Nanobody edits against a J domain-containing protein

The target was a J domain-containing protein from Pseudomonadota: MLKWLLLLAIVYAAWRFLRPAPKRQRSPLAEARALLGVTHDADEAAIRAAHRRLISEIHPDRGGSPERARQANAARDTLLARLRRD

The starting binder was this nanobody, numbered sequentially along its chain: DVQLVESGGGLVQAGGSLGLSCAASGTISRDGWMGWYRQAPGKQREMVATSLDPGITRYADSAKGRFTISRDNAKNTVYLQMNSLKPEDTAVYYCNYLDFSSSSGYGNYWGQGTQVTVSS

A model of the two together, with the target as the first chain:
Amino acid sequence: MLKWLLLLAIVYAAWRFLRPAPKRQRSPLAEARALLGVTHDADEAAIRAAHRRLISEIHPDRGGSPERARQANAARDTLLARLRRD
Amino acid sequence: DVQLVESGGGLVQAGGSLGLSCAASGTISRDGWMGWYRQAPGKQREMVATSLDPGITRYADSAKGRFTISRDNAKNTVYLQMNSLKPEDTAVYYCNYLDFSSSSGYGNYWGQGTQVTVSS
Repeated sequence: MLKWLLLLAIVYAAWRFLRPAPKRQRSPLAEARALLGVTHDADEAAIRAAHRRLISEIHPDRGGSPERARQANAARDTLLARLRRD
Repeated sequence: DVQLVESGGGLVQAGGSLGLSCAASGTISRDGWMGWYRQAPGKQREMVATSLDPGITRYADSAKGRFTISRDNAKNTVYLQMNSLKPEDTAVYYCNYLDFSSSSGYGNYWGQGTQVTVSS
């Protein structure tokens, strides 16, 4: 009984350790930085300026969409929230 | 909610000048466009001028060189100075606020409009 539990534990650990890591999806922070075109060390002013530049391109009169607006706003909020946590 | 109130419309002779103002009743985000649109009888509403914070402005080709948009965020007010007016500028002028401060997208707010009539 104990021998089989140890074997299962070894197999599970080996399976867990040897599994290829899932392909890492971009973190929400990395996606937000890419969307706004800012560096990892951007400060609040840089984040807000990049957001302003982006929303100048997504005005509905120029073919902007609510989806692009939501993405731009979410990216700004994500980066500002992280900046305030740090 | 934001309410927009236009003022300054009226009758003016061709070649004259007219200043429009639009006061917002609520807090205006710096992450929002304020601007002026117009609609002449039988035509679609068209952009005249828009402003995103001081330093970013856009004008329709028909307005460039004659109209100046300005914005006072402290007073939640946008202005349109119209010079060298022509009869084709006759329209109802609407104030617009496009608010990008919401994570759900944008809020789009319109005033009631003010009539501008340019006589020849």

Every structure and every gain or loss described here was computed rather than measured.

The first variant combined S102->G and Y106->W in CDR3, and predicted affinity rose. Y106 had rested against target P60, P66 and A69. The larger tryptophan kept those contacts and also reached target I58, H59, G64 and S65. G102 retained the backbone hydrogen bond to target N73 and added one to target R76. Elsewhere, binder S104 replaced G105 in bonding to target N73, and binder R30 lost its backbone bond to target R52. Broader coverage of the target loop and a more pliable CDR3 may both have helped. Both edits entered the parent sequence, the running best on which later variants were built.

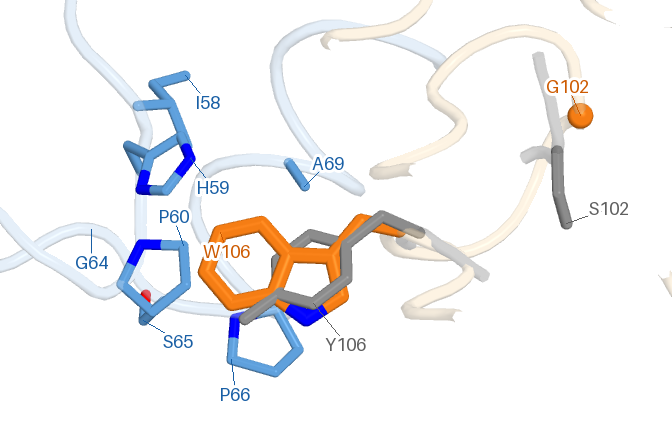
Y106->W and S102->G with target I58, H59, P60, G64, S65, P66 and A69, showing old side chains in gray, new ones in orange and target residues in blue. Each close-up shows one of several predicted models, with close polar atoms joined by dashes; the text follows the consensus of the predictions, so the two can differ.

R58->Q in CDR2, with S104->K and W106->M in CDR3, was predicted to be very damaging. The variant could not be placed reliably on the target, so its contacts were unknown. Flexible methionine may have been a poor substitute for the broad ring lying against the target loop, although the other edits could also have contributed. The parent sequence was kept.

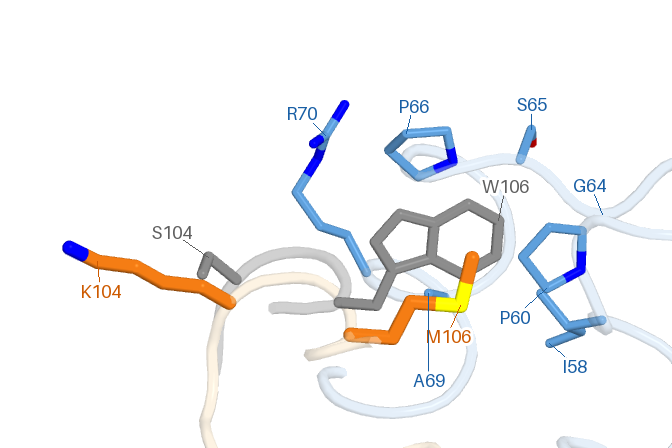
W106->M and S104->K with target I58, P60, G64, S65, P66, A69 and R70.

Predicted affinity fell sharply with R58->K in CDR2 plus L98->S and G102->R in CDR3, and the edits were dropped. No dependable complex emerged. In the parent sequence, L98 lay against target H59 and P60, a contact that small, polar serine would probably weaken. Arginine at binder position 102 might also have been repelled by target R76.

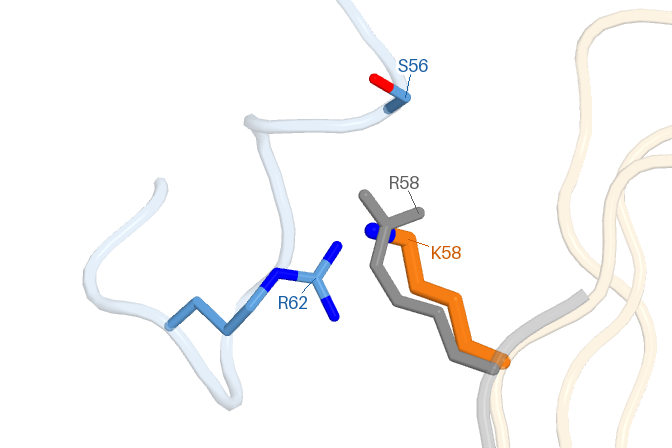
R58->K overlaid on the parent's pose, with target S56 and R62.

The single CDR3 edit S103->G lowered predicted affinity and was not kept. Serine had only grazed target R70, N73 and D77, and glycine grazed R70 alone. Binder D31 also lost its salt bridge to target R52, suggesting that added loop flexibility had effects beyond the edited position.

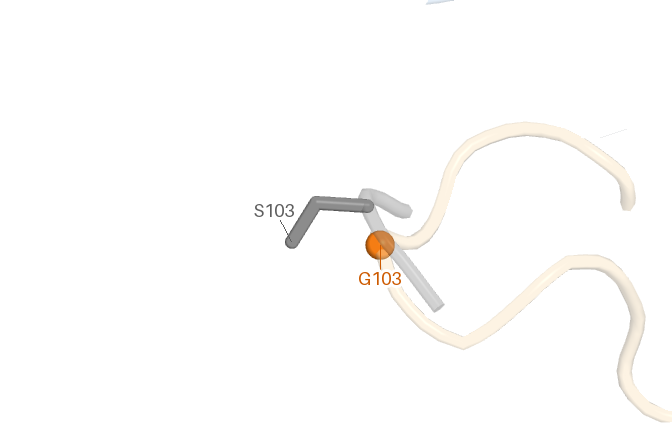
S103->G, with the parent binder overlaid on the variant's pose.

G105->R, also alone in CDR3, was predicted to be severely damaging and was discarded. Glycine had lightly touched target P66, A69, R70 and N73. The variant's binding geometry was uncertain, but a long, positive side chain plausibly lacked room there or was repelled by target R70.

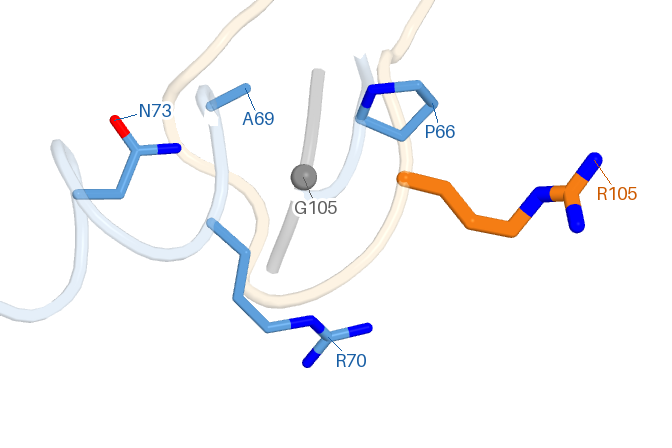
G105->R overlaid on the parent's pose, with target P66, A69, R70 and N73.

Pairing R58->M in CDR2 with S103->Y in CDR3 brought a large fall in predicted affinity, leaving the parent sequence unchanged. Binder R58 had leaned on target R62 despite their like charges. Any relief of that repulsion may have been outweighed by altered packing or by the tyrosine's bulk, but there was no trustworthy structure to settle this.

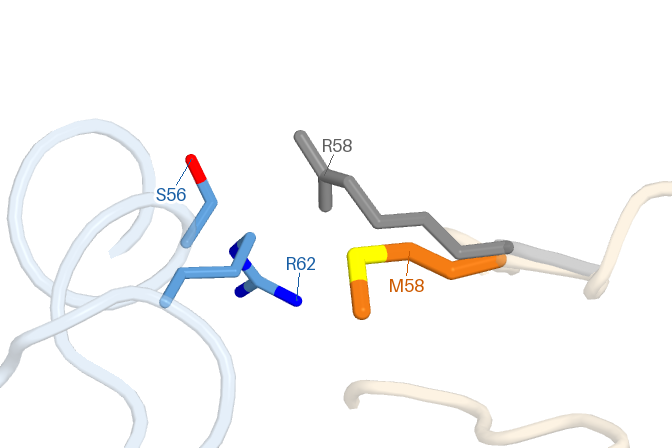
R58->M overlaid on the parent's pose, with target S56 and R62.

W33->Y in CDR1 was predicted to be advantageous. Tryptophan had hydrogen-bonded to the backbone of target I55 and pressed against target S56 and H59. Tyrosine bonded to the backbones of both target I55 and S56, sat against target I55 and H59, and gained a hydrogen bond to target R62. A smaller ring with a hydroxyl that can both donate and accept hydrogen bonds apparently suited this partly polar site. Y33 joined the parent sequence.

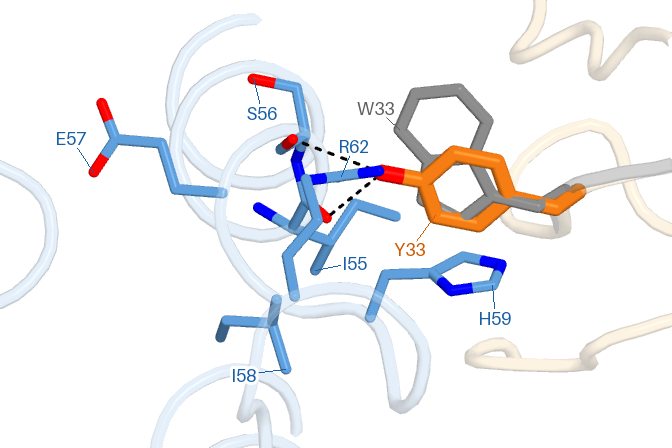
W33->Y with target I55, S56, E57, I58, H59 and R62.

With L52->R in CDR2 and S103->L and G105->D in CDR3, predicted affinity fell steeply, and none was retained. In the parent sequence, L52 contacted target I55 and S56, while S103 at this stage hydrogen-bonded to target D77. The new contacts could not be established. Likely costs included putting a charge against nonpolar target I55, removing the serine hydroxyl and crowding binder position 105.

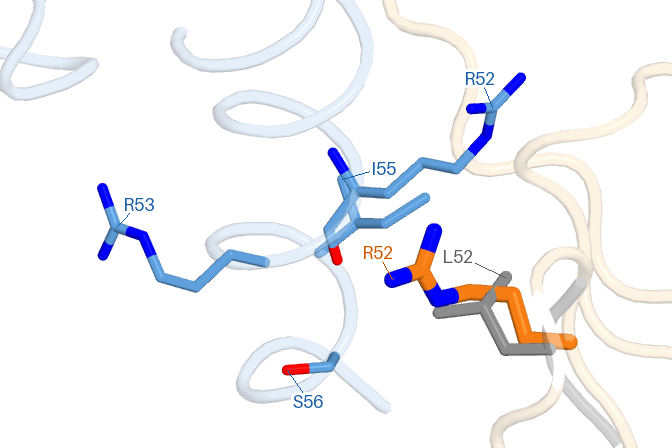
Binder L52->R overlaid on the parent's pose, with target R52, R53, I55 and S56.

Predicted affinity rose with P54->E and T57->I in CDR2 and G107->R in CDR3. P54 had only brushed target R52, the other two positions had made no lasting target contact, and none of the new residues made one. Binder G105 regained its backbone hydrogen bond to target N73, but the contacts did not otherwise explain the gain or single out an edit. All three were carried into the parent sequence.

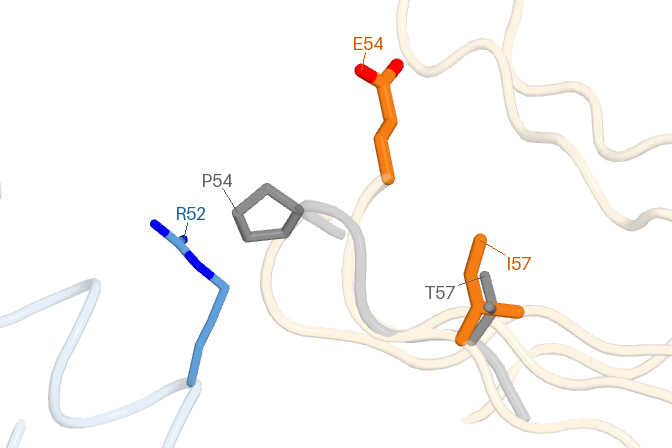
P54->E and T57->I with target R52.

A variant carrying D31->E in CDR1, D53->P in CDR2 and S103->N in CDR3 was predicted to be highly damaging and was set aside. D31 had formed salt bridges with target R48, R52 and R76, and D53 with target R52. No reliable arrangement was found for the variant. Proline removed an acidic partner and glutamate lengthened another, so poorer pairing with these arginines was a plausible cause.

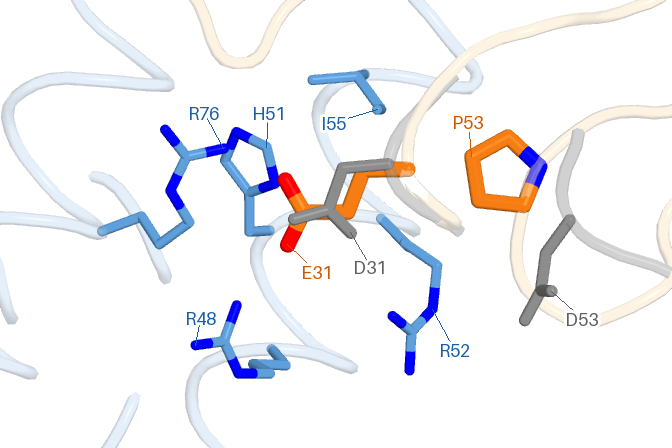
D31->E and D53->P overlaid on the parent's pose, with target R48, H51, R52, I55 and R76.

On its own, D31->G in CDR1 greatly reduced predicted affinity. The complex could not be modelled with confidence, but glycine had no side chain with which to pair with the target arginines or rest on target H51. This isolated edit pointed to the aspartate as an anchor, and D31 stayed.

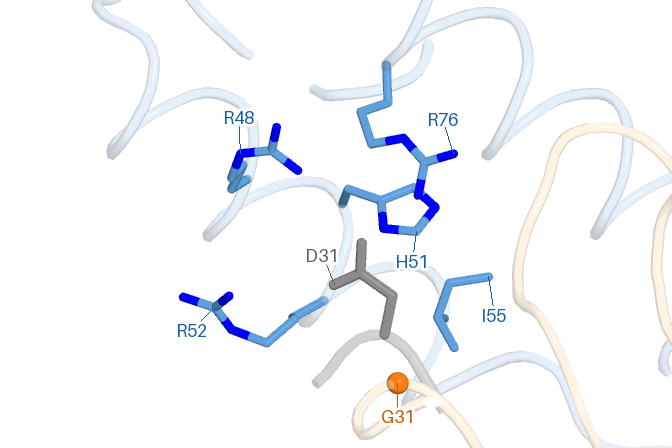
D31->G with target R48, H51, R52, I55 and R76.

R30->A in CDR1 together with L52->K in CDR2 was predicted to be very damaging, and neither was adopted. Alanine removed a positive charge near target R52, while lysine introduced one where leucine had met target I55 and S56. The variant's placement was unresolved, though the result echoed the L52->R variant and suggested that positive charge was unwelcome at binder position 52.

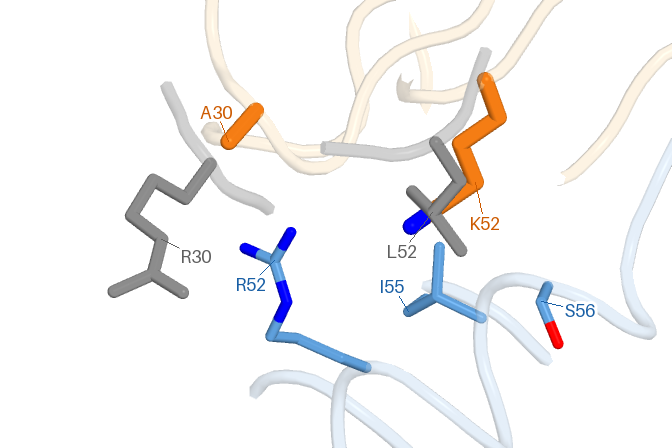
Binder L52->K and R30->A with target R52, I55 and S56.

Predicted affinity fell with L52->I in CDR2 and W106->F in CDR3. Isoleucine kept the contacts with target I55 and S56 and added target R52. Phenylalanine held target P60, S65, P66 and A69 but lost I58, H59 and G64. Binder R30 gained a backbone hydrogen bond to target R52, binder Y33 a contact with target S56, and framework Y37 a hydrogen bond to target H59. The smaller ring's reduced coverage may have outweighed these additions, although the edits were not tested separately. The parent sequence stood.

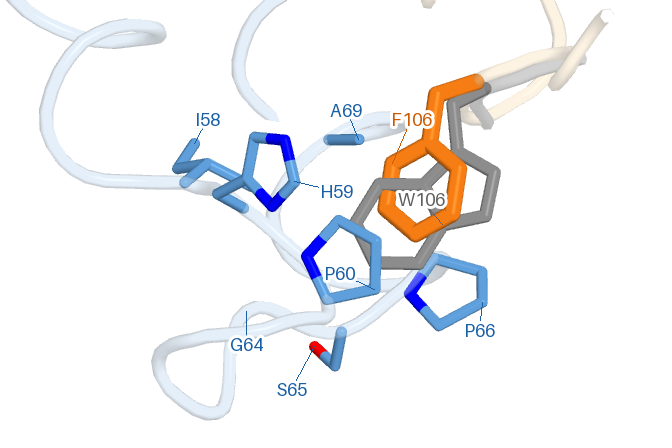
W106->F with target I58, H59, P60, G64, S65, P66 and A69.

The CDR3 edits F100->K and G105->F caused a large drop in predicted affinity and were rejected. F100 had nestled among target I55, I58 and A69, and the G105 backbone had bonded to target N73. Without a credible model of the complex, the suspected causes were a charge in that hydrophobic patch and excess bulk in place of glycine.

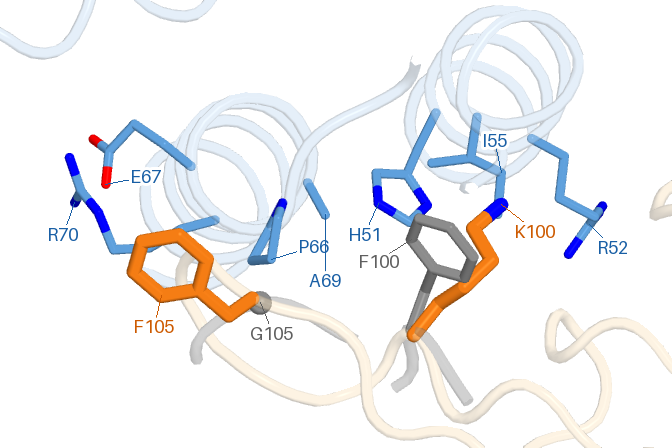
G105->F and F100->K overlaid on the parent's pose, with target H51, R52, I55, P66, E67, A69 and R70.

I56->L in CDR2, combined with L98->Q and S103->G in CDR3, was predicted to be strongly damaging and was not carried forward. Binder I56 had touched target S56, and binder L98 had covered target H59 and P60. Their replacements could not be located with confidence. S103->G had already been unfavorable alone, and polar glutamine or the reshaped side chain at binder position 56 may have added to the cost.

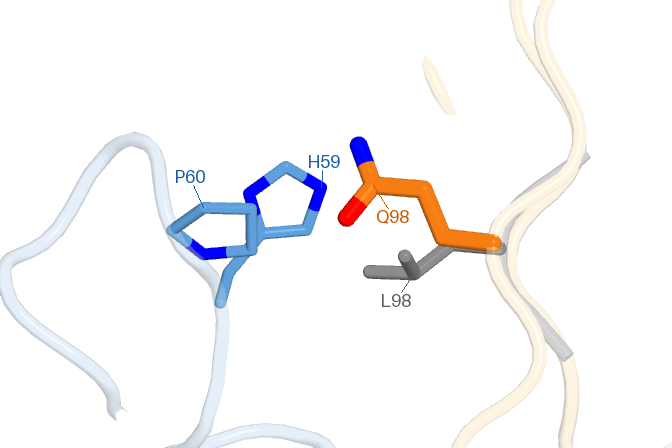
L98->Q overlaid on the parent's pose, with target H59 and P60.

With I56->Y in CDR2 and F100->V in CDR3, predicted affinity fell far below that of the parent sequence, which was retained. No convincing binding mode was found. Valine was hydrophobic but perhaps too short to span target I55, I58 and A69, and tyrosine may have crowded target S56.

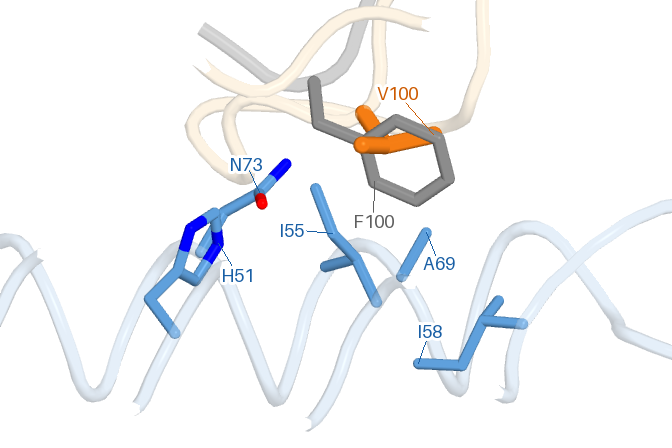
F100->V overlaid on the parent's pose, with target H51, I55, I58, A69 and N73.

D31->Y in CDR1 with L98->I in CDR3 was predicted to be severely damaging, and both were dropped. Isoleucine preserved the contacts with target H59 and P60. Tyrosine merely skimmed target R48 and I55, giving up the salt bridges to target R48, R52 and R76 and the packing against target H51. Binder S104 also lost its backbone bond to target N73, and binder R30 no longer sat near target R52. As with D31->G, the missing negative charge was the likeliest explanation.

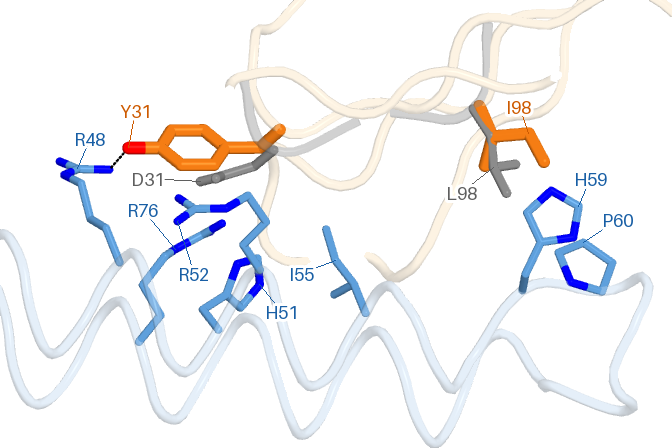
D31->Y and L98->I with target R48, H51, R52, I55, H59, P60 and R76.

The best design carried W33->Y, P54->E, T57->I, S102->G, Y106->W and G107->R. Its predicted affinity was far above that of the starting nanobody, and its interface was modelled with confidence.

Its sequence was: DVQLVESGGGLVQAGGSLGLSCAASGTISRDGYMGWYRQAPGKQREMVATSLDEGIIRYADSAKGRFTISRDNAKNTVYLQMNSLKPEDTAVYYCNYLDFSGSSGWRNYWGQGTQVTVSS

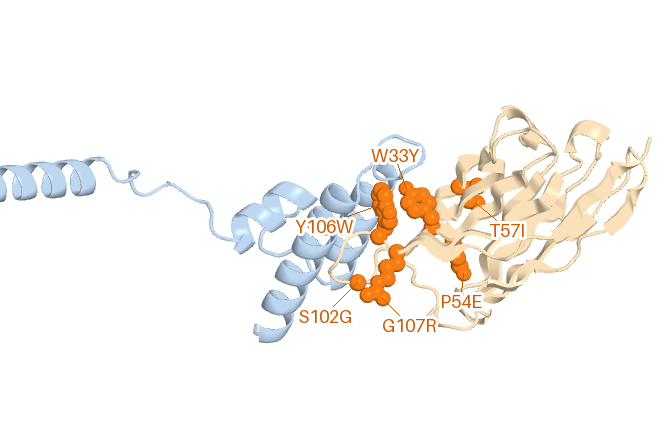
The whole final complex, with the target in pale blue, the binder in pale orange and side chains that differ from the start as orange spheres.

Against this target, the predictions favored a binder with aspartate at position 31 facing target R48, R52 and R76, supported by binder D53. They also favored tyrosine at 33 for hydrogen bonds around target I55, S56 and R62, with framework Y37 bonding to target D61. Nonpolar packing came from binder W106 across the target loop, F100 on target I55, I58 and A69, L98 on target H59 and P60, and L52 on target I55, although these positions were only edited in combinations. Small residues at binder positions 101 to 105 appeared to let the CDR3 backbone bond to target N73 and R76, with serine preferred over glycine at 103. The clearest things to avoid in the binder were removing the aspartate at 31 and putting arginine at 105. Combined edits also argued against other large or charged residues at 105, positive charge at 52 or 100, polar residues at 98, and smaller side chains at 100 or 106.